# Nanobody substitutions against ribonuclease VapC

Target, ribonuclease VapC from Acidimicrobiia: MNTVLADGNLLVALVVSEHVHHMEASKWFESSDTRLATCPITEGTLLRFLIREGQTADQALGVLNAIRSQEWHEFWPDELAYDQSMLKGVIGHRQVTDAYLVALARNRNGQLATFDRGLHLLHGEPVIWLKG

Starting nanobody (the binder, numbered sequentially): QVQLQESGGGLVQPGGSLRLSCAASGRILGVLDMSWFRQAPGKEREFVAVAEWIGGSTFYADSVQGRFTVSRDDAKNTVYLQMNSLKPEDTAVYYCAISGYLSPPENAEYWGQGTQVTVSA

Predicted complex (target, then binder):
Amino acid sequence: MNTVLADGNLLVALVVSEHVHHMEASKWFESSDTRLATCPITEGTLLRFLIREGQTADQALGVLNAIRSQEWHEFWPDELAYDQSMLKGVIGHRQVTDAYLVALARNRNGQLATFDRGLHLLHGEPVIWLKG
Amino acid sequence: QVQLQESGGGLVQPGGSLRLSCAASGRILGVLDMSWFRQAPGKEREFVAVAEWIGGSTFYADSVQGRFTVSRDDAKNTVYLQMNSLKPEDTAVYYCAISGYLSPPENAEYWGQGTQVTVSA
């Protein structure tokens, strides 16, 4: 069974019904039979988004715990250190977190799903580009 | 694809009871509020009850408060509506619905096909 890490924006799109990419994210998730991973970085993105949208910390954590309770869910710790191979091809500051997520996916023999075409073009495998 | 299947409808005398079930199939994110609506002939679909995923809260339309109970079995992805003290006014097609987090039940993304409930002497 292949496991796919959702990047932060995809995770938000899956959770938030009014997100511009919600329908595309949902259709992708519903048609897949892979496990879906989260990591502290992507979980933090979700928590920050929900709190910014007016949820309490308890409400935002409740959402995350509902996701974590699902049989398809897999937790990936942020266990890698940054190194030169991880940052190969990174030229902008906004690319650093994405490169780390790609490395987590490689380390787990899984994939990273994203709406960001540039991330797919930069890293190739294991990135899945969701044409949103 | 998420699909919803209602069951348990039928004909019942005033004062009687029915239990409706709605099973969701397909791959579910797990942050889903499950609700019941109903539509009588010639009327608009109206909210009946919702079972929220987060916190387990339930809410009811005034017309059914105290008579209907919504519950859920998350292991089976199933929501139930226990309808007691049924009145002719409760006659309608009952629909199960699923809405996303923070989405009001009326903006539900998925709807079932409905099950007929008829309350008649």

All structures and outcomes reported here came from computational prediction, not experiment.

## Variant 1

Binder Arg27 (CDR1) was changed to Lys, Ser103 (CDR3) to Ala and Tyr110 (CDR3) to His. Arg27 had hydrogen-bonded to the backbone of target Phe29, Ser32 and Thr34, Ser103 had grazed target Ser17, and Tyr110 had hydrogen-bonded to target Glu30.

The variant was superior by the score and became the working design. Lys27 packed against target Phe29 and Trp72 while bonding to Ser32 and the Thr34 backbone; Ala103 and His110 kept their predecessors' contacts. Lysine's aliphatic stem may suit these aromatic neighbours, although its contribution was not isolated.

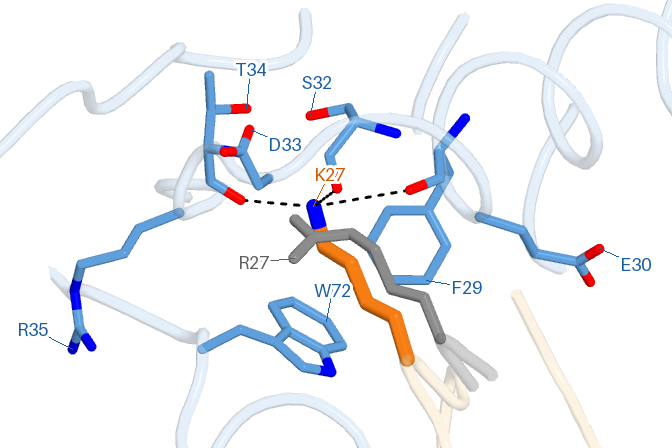
Arg27 to Lys near target Phe29, Ser32, Thr34 and Trp72, with the old side chain gray, the new one orange and target residues blue. The close-ups each come from a single predicted structure, whose polar contacts are dashed; a bond that most other predictions lack is treated as absent in the text.

## Variant 2

Binder Lys27 was changed to Tyr and Tyr101 (CDR3) to Gln. Lys27 had made the contacts just described; Tyr101 had packed on target Val15 and Val63 and hydrogen-bonded to Gln55 and, through its backbone, Ser17.

The pair was predicted to destabilize the complex severely. No reliable binding geometry emerged, leaving the cause uncertain.

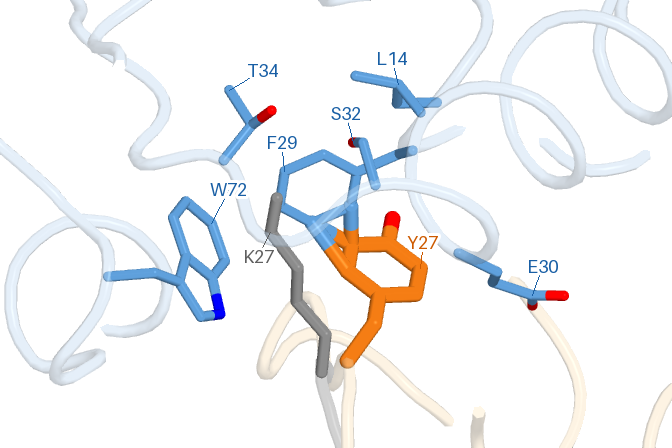
Lys27 to Tyr near target Phe29, Ser32, Thr34 and Trp72.

## Variant 3

Binder Ile54 (CDR2), which lay against target Gln59 and Val63, was changed to Arg, and Tyr101 again to Gln.

Binding was predicted to diminish. Arg54 retained only target Gln59, while Gln101 kept Val15 and formed backbone hydrogen bonds but lost Val63 and Gln55. Reduced nonpolar cover of target Val63 was a plausible cause.

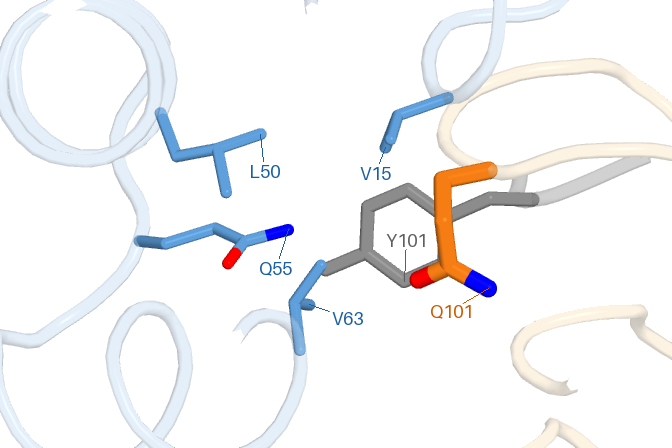
Tyr101 to Gln near target Val15, Leu50, Gln55 and Val63.

## Variant 4

Binder Ile28 (CDR1), whose backbone hydrogen-bonded to target Trp72, was changed to Leu, and Tyr101, resting on target Val15 and Val63, to Ser.

This variant was inferior to the working design by the score. Leu28 preserved the backbone bond, but Ser101 kept only its own to target Ser17. Serine was probably too small to replace the ring's packing.

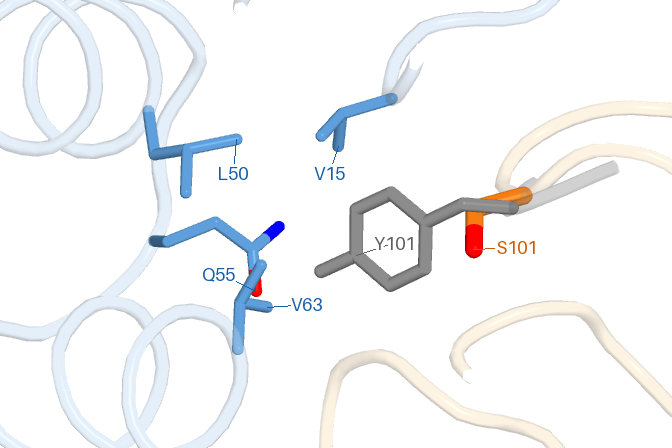
Tyr101 to Ser near target Val15, Leu50, Gln55 and Val63.

## Variant 5

Binder Ile28 was changed to Leu, Gly30 (CDR1) to Arg and Gly100 (CDR3) to Ser. Ile28 had bonded to target Trp72, Gly30 had skirted target Ala66 and Gln70, and Gly100 had brushed target Ser17.

The combination was predicted to be deleterious. Its placement was uncertain, so contacts offered no explanation.

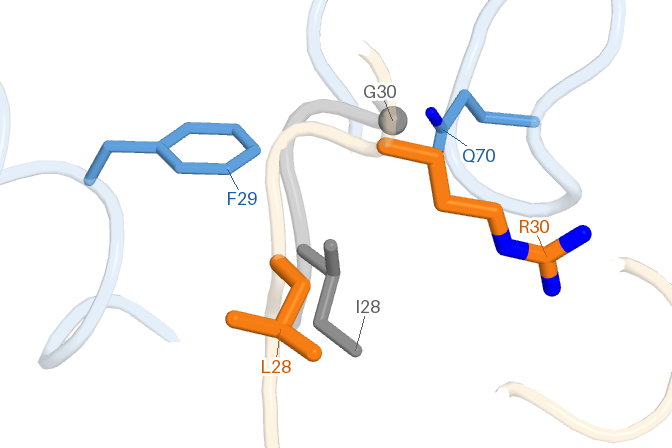
Ile28 to Leu and Gly30 to Arg near target Phe29 and Gln70.

## Variant 6

Binder Ile28, the backbone partner of target Trp72, was changed to Ser, and Leu102 (CDR3), in slight contact with target Ser17 and Gln55, to Tyr.

Predicted binding diminished sharply, and the nanobody could not be positioned reliably. Either substitution might have disturbed its loop.

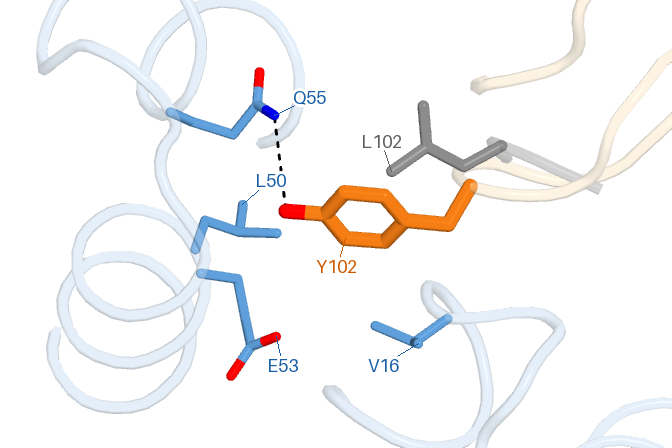
Leu102 to Tyr near target Val16, Leu50, Glu53 and Gln55.

## Variant 7

Binder Ile28 was changed to Leu, Tyr101 to Gln and Ala103 to Asp. The first two had engaged target Trp72 and the Val15/Val63 surface, respectively; Ala103 had only grazed target Ser17.

These substitutions were predicted to be strongly deleterious. No dependable complex was modelled, though the result was consistent with a need for a large ring at binder position 101.

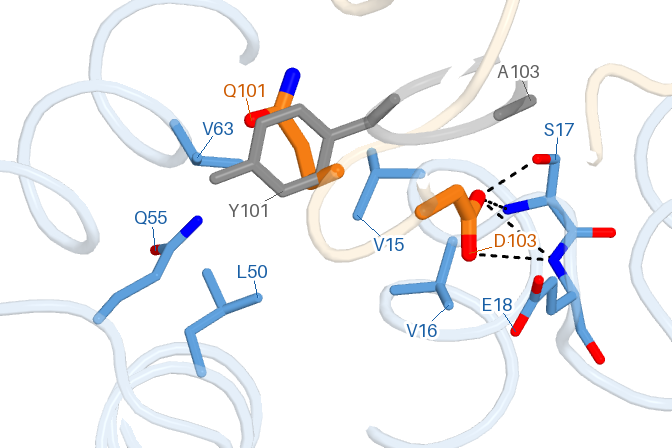
Tyr101 to Gln and Ala103 to Asp near target Val15, Ser17, Glu18 and Gln55.

## Variant 8

Binder Gly100, at the edge of target Ser17, was changed to Arg, and Tyr101, spanning target Val15, Gln55 and Val63, to His.

By the score, the variant was far inferior. It lacked a trustworthy orientation; arginine may have crowded the site, or the smaller, more polar histidine may have packed poorly.

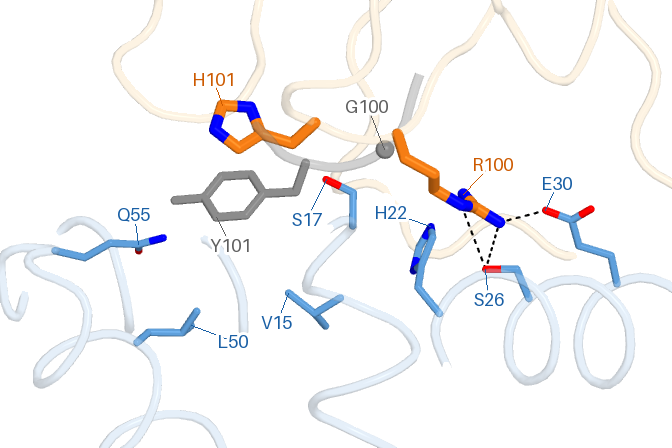
Gly100 to Arg and Tyr101 to His near target Val15, Ser17, His22 and Gln55.

## Variant 9

Binder Leu32 (CDR1), which had no persistent target contact, was changed to Asp, and Gly100, beside target Ser17, to Asn.

The pair was predicted to boost binding and entered the working design. Asn100 hydrogen-bonded to target Ser17 and the Val15 backbone, and binder Leu102 gained packing on target Val16. A compact amide, able to donate and accept hydrogen bonds, probably suited this polar spot, although Asp32, still without steady contact, could have acted indirectly.

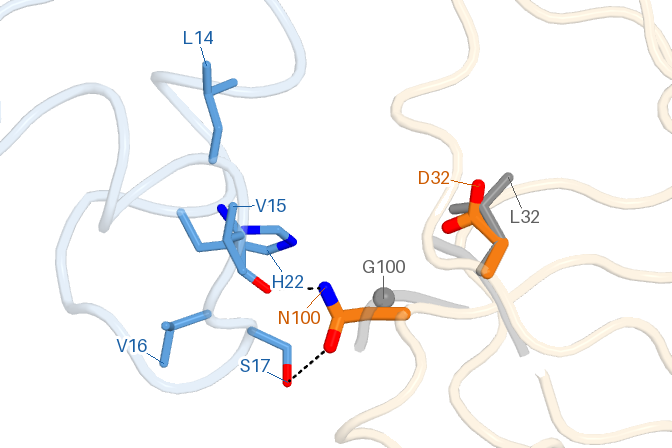
Gly100 to Asn and Leu32 to Asp near target Val15, Val16 and Ser17.

## Variant 10

In CDR2, binder Trp53 was changed to Phe and Gly55 to Asp. Trp53 had covered target Gly62, Val63 and Ala66; Gly55 had no lasting contact.

The substitutions were predicted to stabilize the complex and were carried forward. Phe53 retained target Val63 and Ala66, Asp55 formed no stable contact, and binder Leu29 gained packing on target Phe29. The smaller ring may have let the loops settle, but the contacts did not clearly explain the gain.

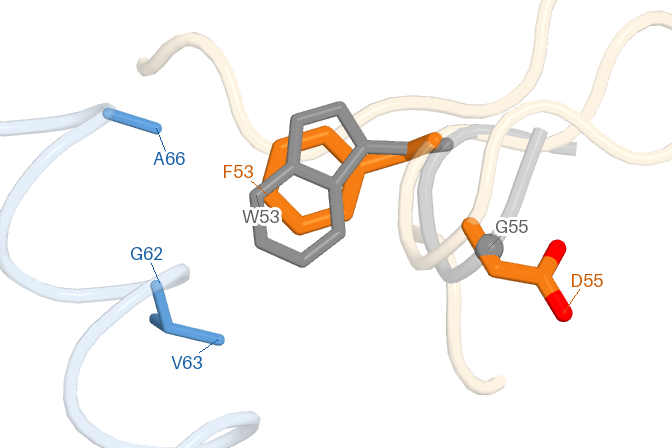
Trp53 to Phe and Gly55 to Asp near target Gly62, Val63 and Ala66.

## Variant 11

Binder Leu29 (CDR1) was changed to Tyr and Asn100 to Tyr. Leu29 had nestled among target Leu14, Val15, Phe29, Ile67 and Trp72, and Asn100 had bonded to target Val15 and Ser17.

Marked destabilization was predicted. No credible arrangement was obtained; either ring may have been too bulky for its site.

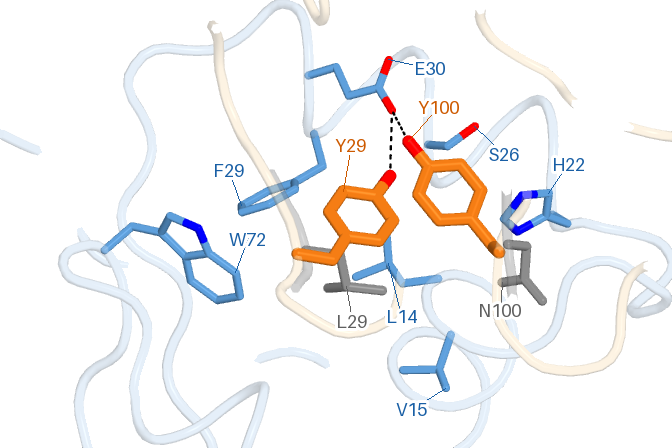
Leu29 to Tyr and Asn100 to Tyr near target Leu14, Val15, His22 and Phe29.

## Variant 12

Binder Leu29, seated in that hydrophobic pocket, was changed to Asn, and Ile54, against target Gln59, to Pro.

The variant proved inferior by the score. Asn29 exchanged the packing for a hydrogen bond to the target Leu14 backbone, and Pro54 lost steady contact. The polar bond probably could not repay the lost hydrophobic burial.

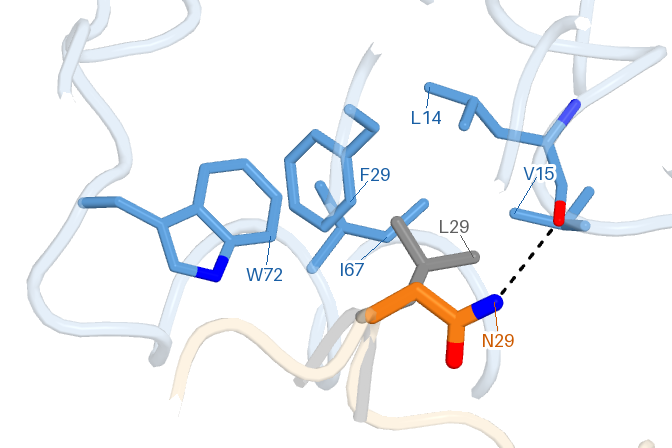
Leu29 to Asn near target Leu14, Val15, Phe29, Ile67 and Trp72.

## Variant 13

Binder Met34 (CDR1), without consistent target contact, was changed to Arg, and Tyr101, then touching target Gln55 and Val63, to Trp.

This pair was predicted to be beneficial and joined the working design. Trp101 packed on target Val15, Leu50, Gln55 and Val63 and hydrogen-bonded to the Val15 backbone. The broader indole likely filled this largely nonpolar surface better, though an indirect effect of Arg34, which made no steady contact, remained possible.

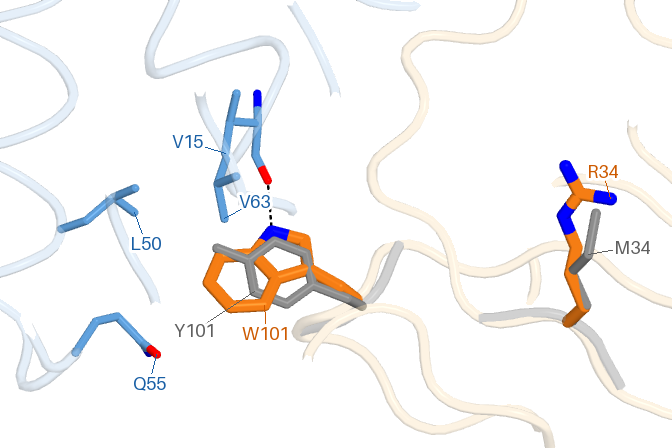
Tyr101 to Trp and Met34 to Arg near target Val15, Leu50, Gln55 and Val63.

## Variant 14

Binder Lys27, engaging target Phe29, Ser32, Thr34 and Trp72, was changed to Ser, and His110, bonded to target Glu30, to Arg.

Binding was predicted to diminish greatly. Arg110 formed a salt bridge with target Glu30, but Ser27 touched only target Phe29. Serine's short reach may have cost more than the charge pair supplied.

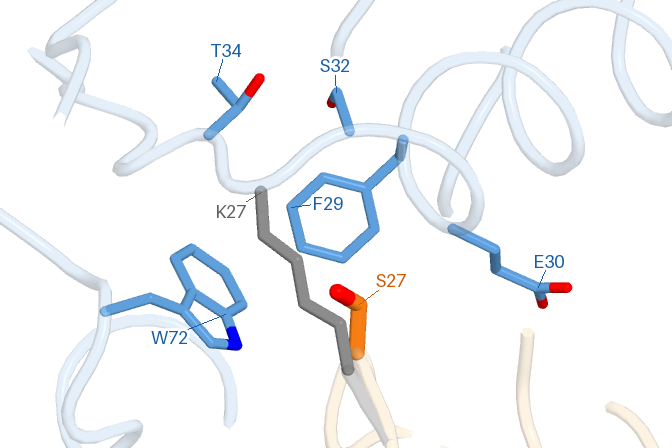
Lys27 to Ser near target Phe29, Ser32, Thr34 and Trp72.

## Variant 15

Binder Ile28, bonded to target Trp72, was changed to Leu, and Asn100, bonded to target Val15 and Ser17, to Trp.

The predicted effect was strongly deleterious. Leu28 kept its backbone bond, but Trp100 engaged target His22 instead. Binder Trp101 lost its bond to target Val15, and binder Leu102 its packing on target Val16, suggesting that the added bulk displaced CDR3.

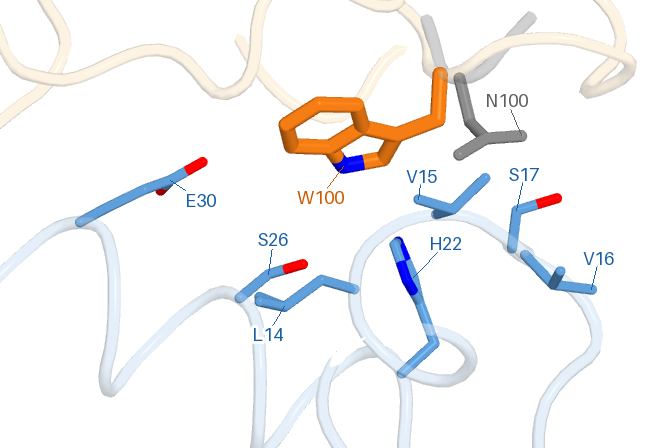
Asn100 to Trp near target Val15, Val16, Ser17 and His22.

## Final design and target preferences

Variant 13 was the best overall, far superior to the start by the score, with a confidently predicted interface. It combined the substitutions of variants 1, 9, 10 and 13.

Final sequence: QVQLQESGGGLVQPGGSLRLSCAASGKILGVDDRSWFRQAPGKEREFVAVAEFIDGSTFYADSVQGRFTVSRDDAKNTVYLQMNSLKPEDTAVYYCAISNWLAPPENAEHWGQGTQVTVSA

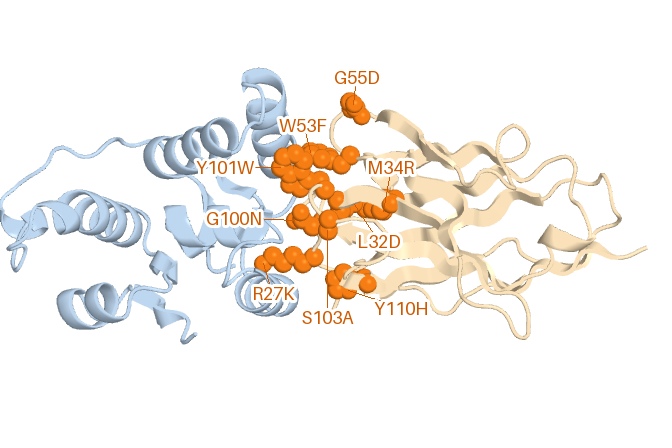
The final complex, with the target pale blue, the binder pale orange and side chains differing from the start as orange spheres.

The predictions favored a medium aliphatic residue, binder Leu29, in the pocket lined by target Leu14, Val15, Phe29, Ile67 and Trp72, and a large aromatic, binder Trp101, across target Val15, Leu50, Gln55 and Val63. Binder Phe53 and Ile54 added nonpolar packing along the target helix bearing Gln59, Val63 and Ala66. Polar anchoring came from a long, flexible binder Lys27 reaching target Ser32 and Thr34, a compact binder Asn100 at target Val15 and Ser17, and binder His110 at target Glu30.

Because substitutions were always combined, individual preferences remained inferences. The predictions disfavored smaller polar residues at binder position 101, bulky ones at 100, Asn or Tyr at 29, and Ser or Tyr at 27. Every variant replacing binder Ile28 or Ile54 also fared worse, and new polar bonds did not appear to compensate for lost packing.